The target is a winged helix-turn-helix transcriptional regulator from a Phycisphaeraceae bacterium.

Target sequence: MTIDRETDDAPDRPDGDHVIPEMLALSDPVHRRLLMRLSLGSATADTLAALVGLELSEVQRGLEHLVEIRLVVRQREGVGHEMFYDLDPRAAFTPDGEFTRIVIRCDNGMLSEIELRVLTAEWM

Starting minibinder sequence: SIKKVLKFLDIQIKGYKEYLKKLENSKDKNSKKTKRKISFAKASIKSAKDIRKDALKNPKKYEKYDIDPIAKQSFYFEGEGEPATIPAGIYQ

Co-folded model of the target and the binder:
């Protein structure tokens, strides 16, 4: 008996299958604004939209993608329908002068470190 | 812009290929840690090539990306003293 199992997920993901997608995600200006704000604390999508000055639908699409690639986690709080978003614990953002240093932990114990030149982007 | 995304991907592919060659020529290429690094490099190359193909088929999907702010990329393997550094693209 041969069935296409739900556990027919790919074998253990190779260490590098996430690196290029993460770099591209960090290349999206909307994602960067959301991630930098979330590095200061969790927030709802409505709060993020107000803080970064973007339409709610655009923020929701960005958050959906960031959750998909595991840079953001979605959490339900309280008795309401409030969905709070926070940085995934595996990701850390550290401002360092004109750069933001991003460190991402992989399941395999590898650390990926990316430096963003936020000031450089503003002057281009 | 799609042109910068393609250039970034080409730089990444070249960088990971050079890293892979260095690992495969090393004295400890058969160690568990080096084999893991080889697997990482191969997976990164495949991912970059797959994304490059998608970018050529769907260029509008990739126009929004702004690669210019990415200045540096380094990888630290647990228990290793030195990071592996791959060219981060345009600003490396």
């Amino acid at each position: 008996m041969t069935i296409d199992r739900e556990t027919d997920d790919a074998p253990d993901r190779p260490d590098g299958d996430h690196v290029i997608p993460e770099m591209l995600a960090l290349s999206d200006p909307v994602h960067r604004r959301l991630l930098m704000r979330l590095s200061l604390g969790s927030a709802t999508a409505d709060t993020l939209a107000a803080l970064v000055g973007l339409e709610l639908s655009e923020v929701q699409r960005g958050l959906e993608h960031l959750v998909e690639i595991r840079l953001v986690v979605r959490q339900r709080e309280g008795v309401g329908h409030e969905m709070f978003y926070d940085l995934d614990p595996r990701a850390a953002f550290t401002p360092d002068g004109e750069f933001t240093r991003i460190v991402i932990r992989c399941d395999n114990g590898m650390l990926s470190e990316i430096e963003l030149r936020v000031l450089t982007a503003e002057w281009m | 812009s799609i042109k910068k995304v393609l250039k970034f991907l080409d730089i990444q592919i070249k960088g990971y290929k050079e890293y892979l060659k260095k690992l495969e020529n090393s004295k400890d290429k058969n160690s568990k840690k080096t084999k893991r690094k080889i697997s990482f490099a191969k997976a990164s190359i495949k991912s970059a090539k797959d994304i490059r193909k998608d970018a050529l088929k769907n260029p509008k999907k990739y126009e929004k990306y702004d690669i210019d702010p990415i200045a540096k990329q380094s990888f630290y393997f647990e228990g290793e003293g030195e990071p592996a550094t791959i060219p981060a693209g345009i600003y490396q």

All structures and outcomes here are computed rather than measured, with each effect judged by comparing predicted interfaces.

## Candidate 1: positions 43 and 48

Editing the binder's alanine 43 to methionine and alanine 48 to serine leaves predicted binding unchanged. On the binder's second helix, the longer Met43 trades the target's Pro14 and Gly16 for Asp17 and His18, while polar Ser48 loosens a contact with the target's Ile20. The starting sequence remains the working design.

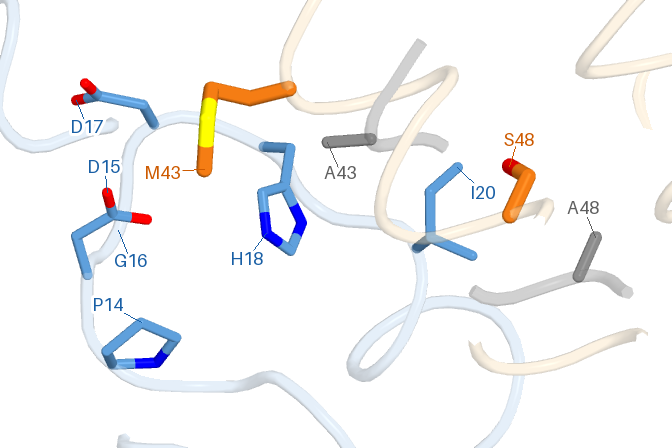
Alanine 43 to methionine and alanine 48 to serine near target Pro14, His18 and Ile20, with old side chains gray, new ones orange and target residues blue. In every panel, a dashed line is a polar contact in that particular model; the text counts only contacts that most of the models share.

## Candidate 2: positions 12 and 51

With glutamine 12 to glycine and isoleucine 51 to leucine, the candidate ranks lower. Glycine has no side chain to replace Gln12 against the target's Ile20, and Leu51 keeps target Ile20 and Leu24 but loses Pro21. Thinner coverage of this hydrophobic target helix is a plausible cause, though either edit could be responsible.

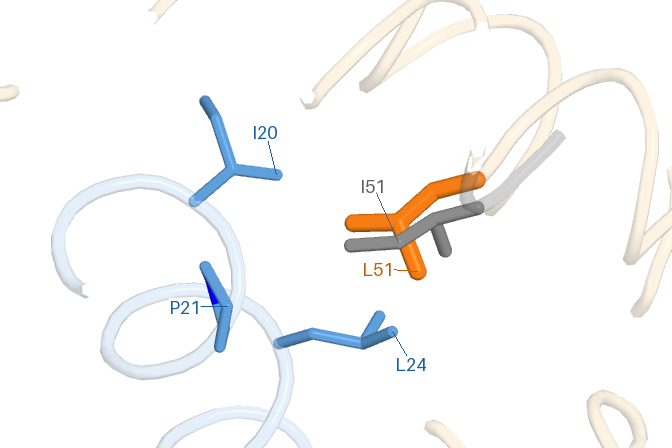
Isoleucine 51 to leucine beside target Ile20, Pro21 and Leu24.

## Candidate 3: positions 76 and 77

Changing tyrosine 76 to arginine and phenylalanine 77 to leucine improves the modelled interface. Both lie on the binder strand that pairs with a target strand. Arg76 keeps the backbone hydrogen bond to target Leu111 but gives up tyrosine's contacts with Glu113, and Leu77 still rests against target Met110. Elsewhere, binder Phe40 and Ser47 engage the target's His18, which may matter more than these local changes. Both edits enter the working design.

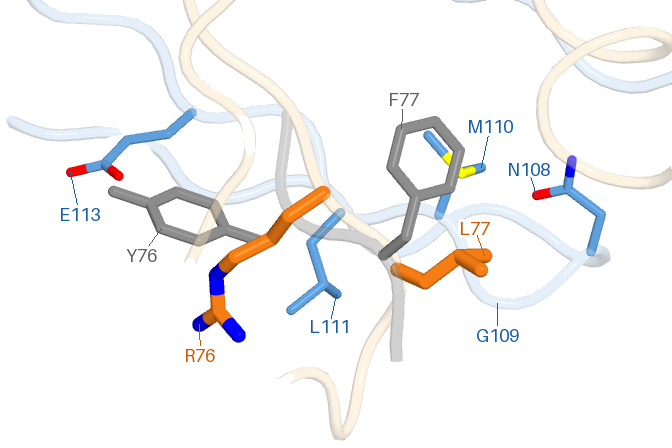
Tyrosine 76 to arginine and phenylalanine 77 to leucine beside target Met110, Leu111 and Glu113.

## Candidate 4: positions 62 and 77

Tyrosine 62 to histidine, together with leucine 77 to phenylalanine, scores below the working design. On the binder's third helix, the smaller, more polar histidine loses tyrosine's contact with target Leu24. Phe77 extends beyond target Met110 to Asn108 and Gly109, while binder Ser47 loses its hydrogen bond to target His18. Uncovering Leu24 may be costly, but the edits are not separated.

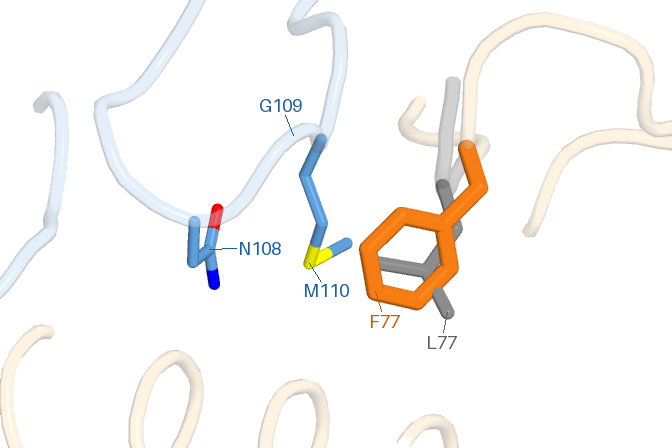
Leucine 77 to phenylalanine beside target Asn108, Gly109 and Met110.

## Candidate 5: position 39

Serine 39 to threonine makes no appreciable difference to the prediction. The serine only grazes the target's Asp17, and threonine is just as distant from Asp15 and Gly16, so the extra methyl group has little to rest against.

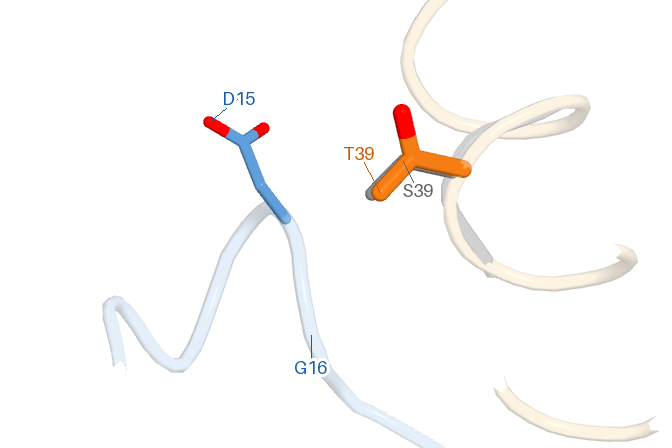
Serine 39 to threonine near target Asp15 and Gly16.

## Candidate 6: position 40

When phenylalanine 40 is edited to leucine, predicted binding is reduced. The ring spans the target's Asp17, His18 and Val19 on one side and Met110 on the other, whereas leucine reaches only Met110. Binder Ala43, Ser47 and Ala48 also lose contacts along the helix. This single edit suggests that a large side chain is needed to bridge the target's loop and strand.

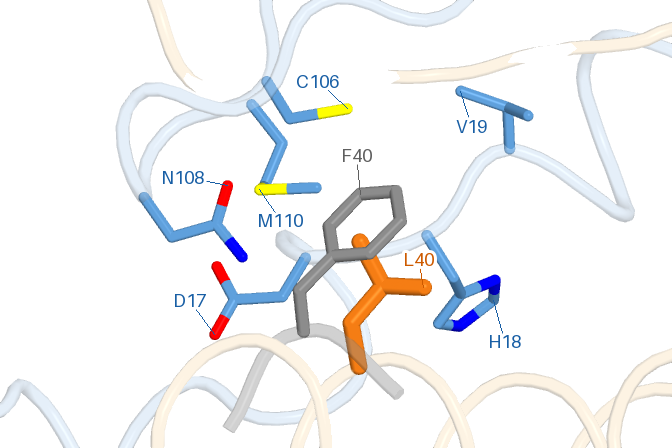
Phenylalanine 40 to leucine among target Asp17, His18, Val19 and Met110.

## Candidate 7: positions 69 and 77

A candidate combining proline 69 to isoleucine and leucine 77 to phenylalanine ranks level with the working design. Ile69, in the loop before the binder's strand, keeps the backbone bond to target Arg117 and adds contacts with Ser27 and Leu116. Phe77 spreads out as before, and the bond from binder Ser47 to target His18 again disappears. The extra packing brings no net gain, and neither edit is kept.

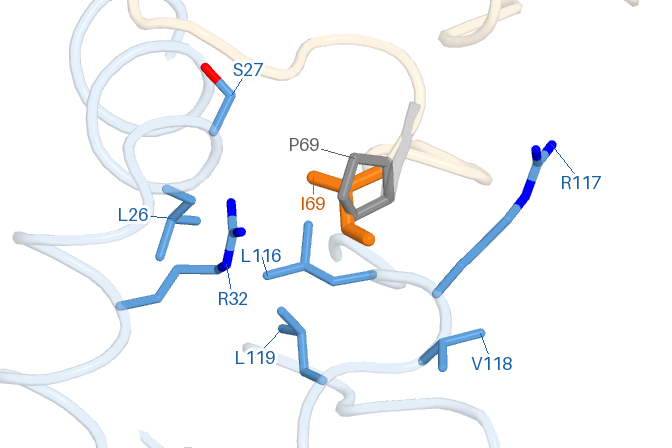
Proline 69 to isoleucine among target Ser27, Arg32, Leu116 and Arg117.

## Candidate 8: position 71

Alanine 71 to lysine comes out ahead in the prediction. At the start of the binder's strand, lysine retains the backbone bond to target Glu115 and the contact with Phe99, and now lies along Arg117. Binder Pro69 also gains target Leu116. The longer chain may add useful packing, but it puts a positive charge near Arg117, so the contacts only partly explain the gain. Lys71 joins the working design.

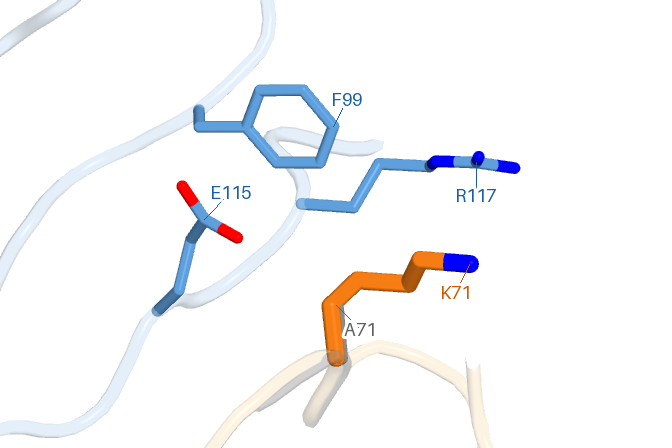
Alanine 71 to lysine beside target Phe99, Glu115 and Arg117.

## Candidate 9: positions 72 and 76

After lysine 72 to glutamate and arginine 76 to phenylalanine, the modelled interface deteriorates sharply. The binder can no longer be placed reliably, so its new contacts are unknown. Previously, these residues made backbone bonds to target Glu115 and Leu111, respectively. Both edits remove positive charge beside a target strand carrying Glu113 and Glu115, which may weaken their attraction. Ring size alone is a poor explanation, since the starting design has tyrosine at 76.

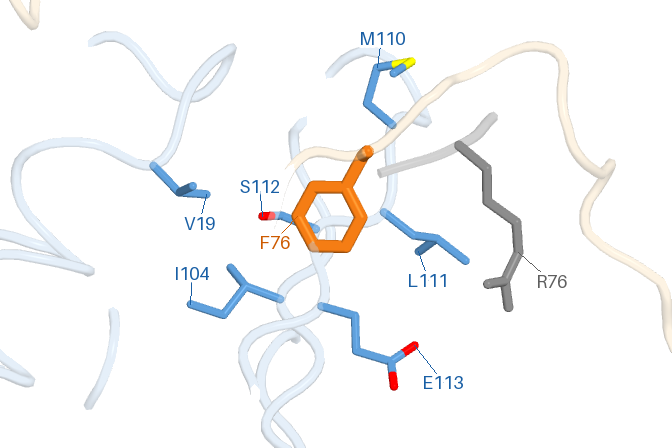
Arginine 76 to phenylalanine, laid onto the earlier design's pose, near target Leu111, Ser112 and Glu113.

## Candidate 10: positions 5 and 44

The pairing of valine 5 to leucine and serine 44 to lysine comes out behind in the prediction. Position 5 stays at the fringe of target Leu24. Lys44 reaches target Val19, but binder Phe40, Ala43 and Ser47 all lose the target's His18. The long lysine may displace that loop, and a new salt bridge from binder Arg76 to target Glu113 apparently does not compensate.

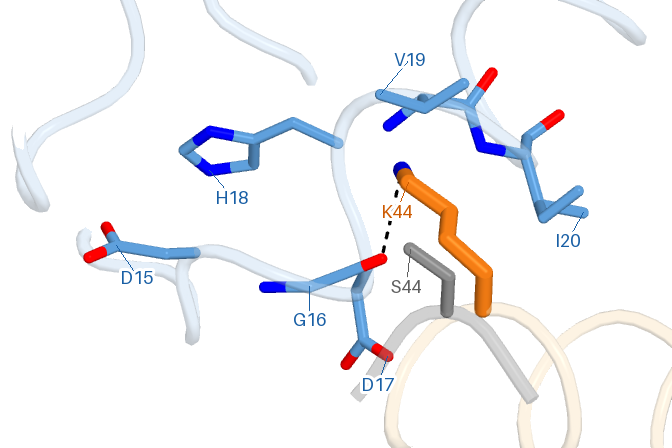
Serine 44 to lysine beside target His18, Val19 and Ile20.

## Candidate 11: positions 67 and 69

With isoleucine 67 to valine and proline 69 to threonine, predicted binding is improved. Val67, like isoleucine, only skims target Leu24 and Ser27. Thr69 keeps target Leu116 and the backbone bond to Arg117, while both it and binder Asp66 let go of target Arg32. Binder Phe8, Gln12 and Ile51 gain target Leu24, Met23 and Pro21, respectively. The altered loop may let the helices settle closer, though neither edit can take sole credit. Both are carried forward.

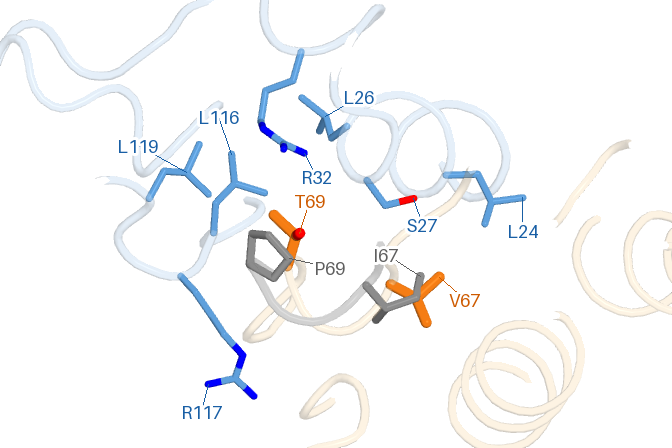
Proline 69 to threonine and isoleucine 67 to valine near target Leu24, Ser27, Arg32, Leu116 and Arg117.

## Candidate 12: positions 18 and 66

Glutamate 18 to lysine plus aspartate 66 to asparagine scores on a par with the working design. Binder position 18 has no lasting target contact in either form. Position 66 bonds to target Ser27 through its backbone, which asparagine preserves. The salt bridge from binder Lys72 to target Glu115 disappears without an evident net cost.

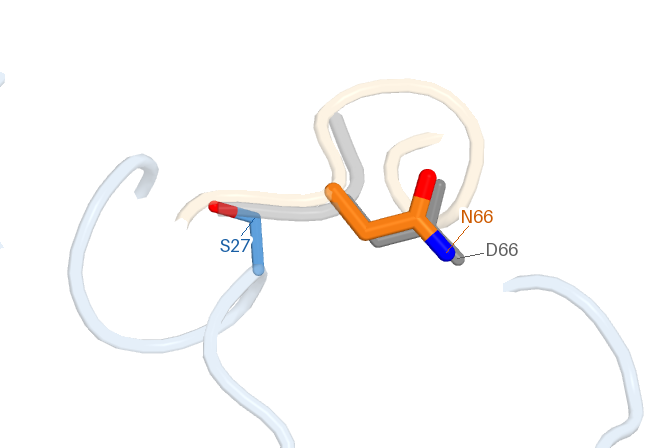
Aspartate 66 to asparagine beside target Ser27.

## Candidate 13: positions 36 and 40

For arginine 36 to glutamate with phenylalanine 40 to tryptophan, the ranking holds steady. Glu36 keeps a backbone bond to target Asn108 but loses the one made by the arginine side chain. Trp40 retains target Met110 and exchanges His18 and Cys106 for Asp17. Unlike leucine, it still spans loop and strand, which may explain why it is tolerated.

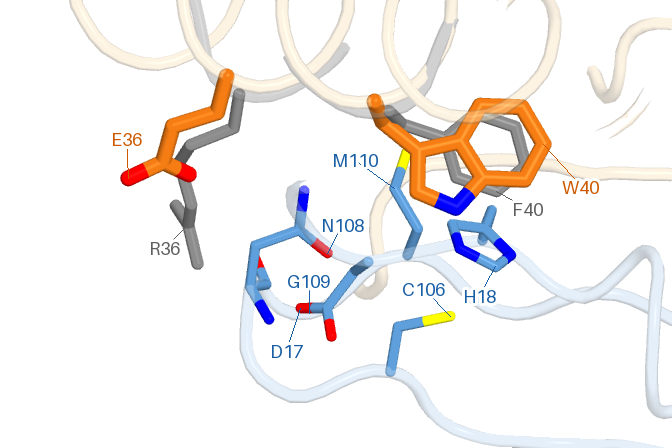
Phenylalanine 40 to tryptophan and arginine 36 to glutamate near target Asp17, His18, Asn108 and Met110.

## Candidate 14: positions 72 and 73

Editing lysine 72 to glutamate and glutamine 73 to isoleucine leaves the modelled interface no better or worse. Glu72 preserves the backbone bond to target Glu115, although a salt bridge gives way to like charges. Ile73 keeps target Met23 and swaps a hydrogen bond to Ser112 for hydrophobic contact with Ile114. Glu72 is therefore tolerable here, so candidate 9's large drop probably also depends on its partner edit or the earlier loop sequence.

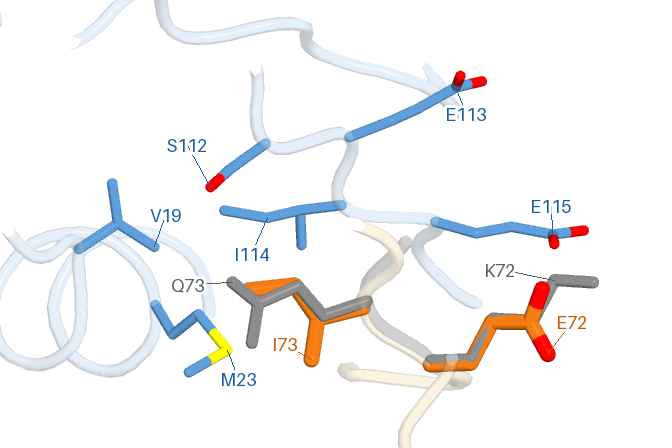
Glutamine 73 to isoleucine and lysine 72 to glutamate near target Met23, Ser112, Ile114 and Glu115.

## Candidate 15: position 39

Predicted binding is unchanged by serine 39 to glutamate. A faint contact with the target's Asp15 vanishes and nothing replaces it. As with threonine, the position seems too peripheral to matter.

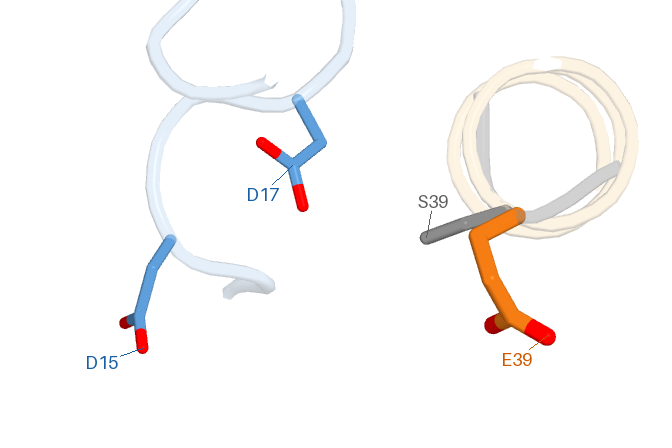
Serine 39 to glutamate near target Asp15 and Asp17.

## Candidate 16: positions 44 and 73

Serine 44 to alanine and glutamine 73 to glutamate together rank alongside the working design. Ala44 fits against target Ile20 more closely than serine does. Glu73 stays on target Met23 but loses the hydrogen bond to Ser112. These small changes may cancel, or both may be unimportant.

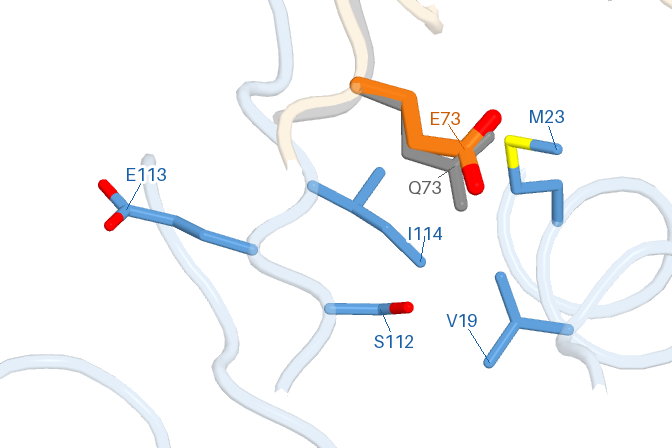
Glutamine 73 to glutamate near target Met23 and Ser112.

## Candidate 17: positions 9 and 73

With leucine 9 to tryptophan and glutamine 73 to tyrosine, the candidate scores about the same. Trp9 covers target Ile20, Met23 and Leu24, and Tyr73 adds Val19 and Ile114 while keeping the bond to Ser112. However, binder Phe8, Ala48 and Ile51 lose contacts with the same target helix, so the rings appear to replace existing packing.

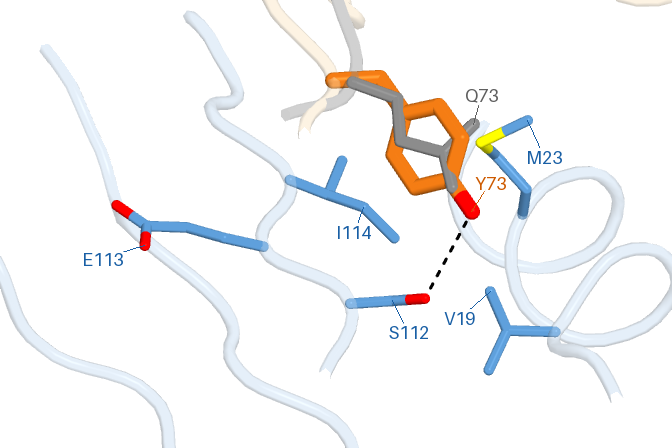
Glutamine 73 to tyrosine among target Val19, Met23, Ser112 and Ile114.

## Candidate 18: positions 73 and 76

Glutamine 73 to isoleucine, combined with arginine 76 to glutamine, comes out even in the prediction. Ile73 again lies against target Met23 and Ile114, and Gln76 maintains the backbone bond to target Leu111. A positive charge at 76 seems dispensable in this setting.

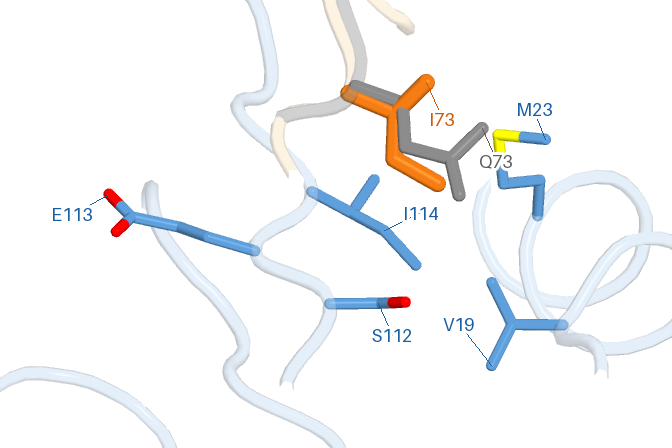
Glutamine 73 to isoleucine near target Met23, Ser112 and Ile114.

## Candidate 19: positions 36 and 40

Arginine 36 to lysine with phenylalanine 40 to tryptophan does not shift the ranking. Lys36 holds target Asn108 through its backbone alone, and Trp40 again bridges target Asp17 and Met110. Glutamate gives the same result beside tryptophan, suggesting that charge at 36 matters little.

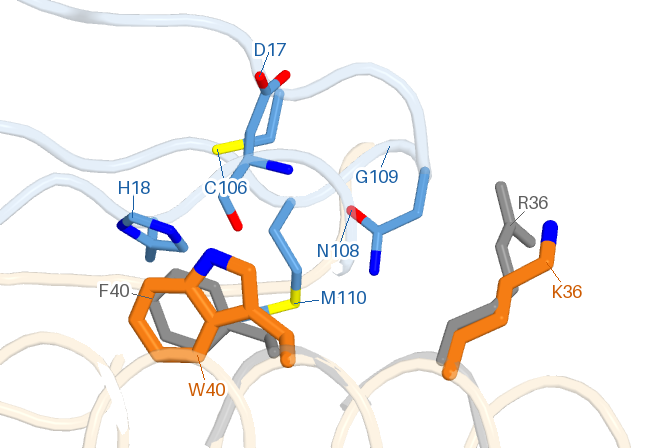
Phenylalanine 40 to tryptophan and arginine 36 to lysine near target Asp17, Asn108 and Met110.

## What the target wants

The best design is candidate 11, which carries Val67, Thr69, Lys71, Arg76 and Leu77. It ranks far higher than the start and has a confidently predicted interface.

Final sequence: SIKKVLKFLDIQIKGYKEYLKKLENSKDKNSKKTKRKISFAKASIKSAKDIRKDALKNPKKYEKYDVDTIKKQSFRLEGEGEPATIPAGIYQ

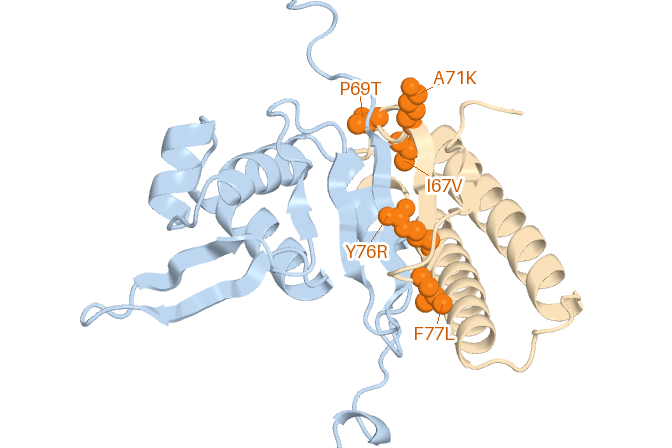
The final complex, with the target pale blue, the binder pale orange and side chains that differ from the start as orange spheres.

The predictions favor a binder whose backbone, from positions 69 to 78, pairs with the target from Arg117 to Gly109. Lysine beats alanine at 71, and in the final model Lys71 and Lys72 both form salt bridges with target Glu115. Arg76 with Leu77, and Val67 with Thr69, are supported as pairs. Position 73 accepts polar, aliphatic or aromatic side chains in the combinations tried.

The target's Ile20, Pro21, Met23 and Leu24 call for close, largely hydrophobic cover, supplied by binder Phe8, Gln12, Ala48, Ile51, Tyr62, Tyr65 and Ile70. Binder position 40 needs a large aromatic ring between target Met110 and the loop around His18, and 44 is probably best kept small.

The clearest edit to avoid is leucine at 40, and the most damaging pair is Glu72 with Phe76. Gly12, His62 and Lys44 are suspect, though each appears only with another edit. Extra bulk at 9 and 73 brings no predicted gain, nor do the edits tried at 39.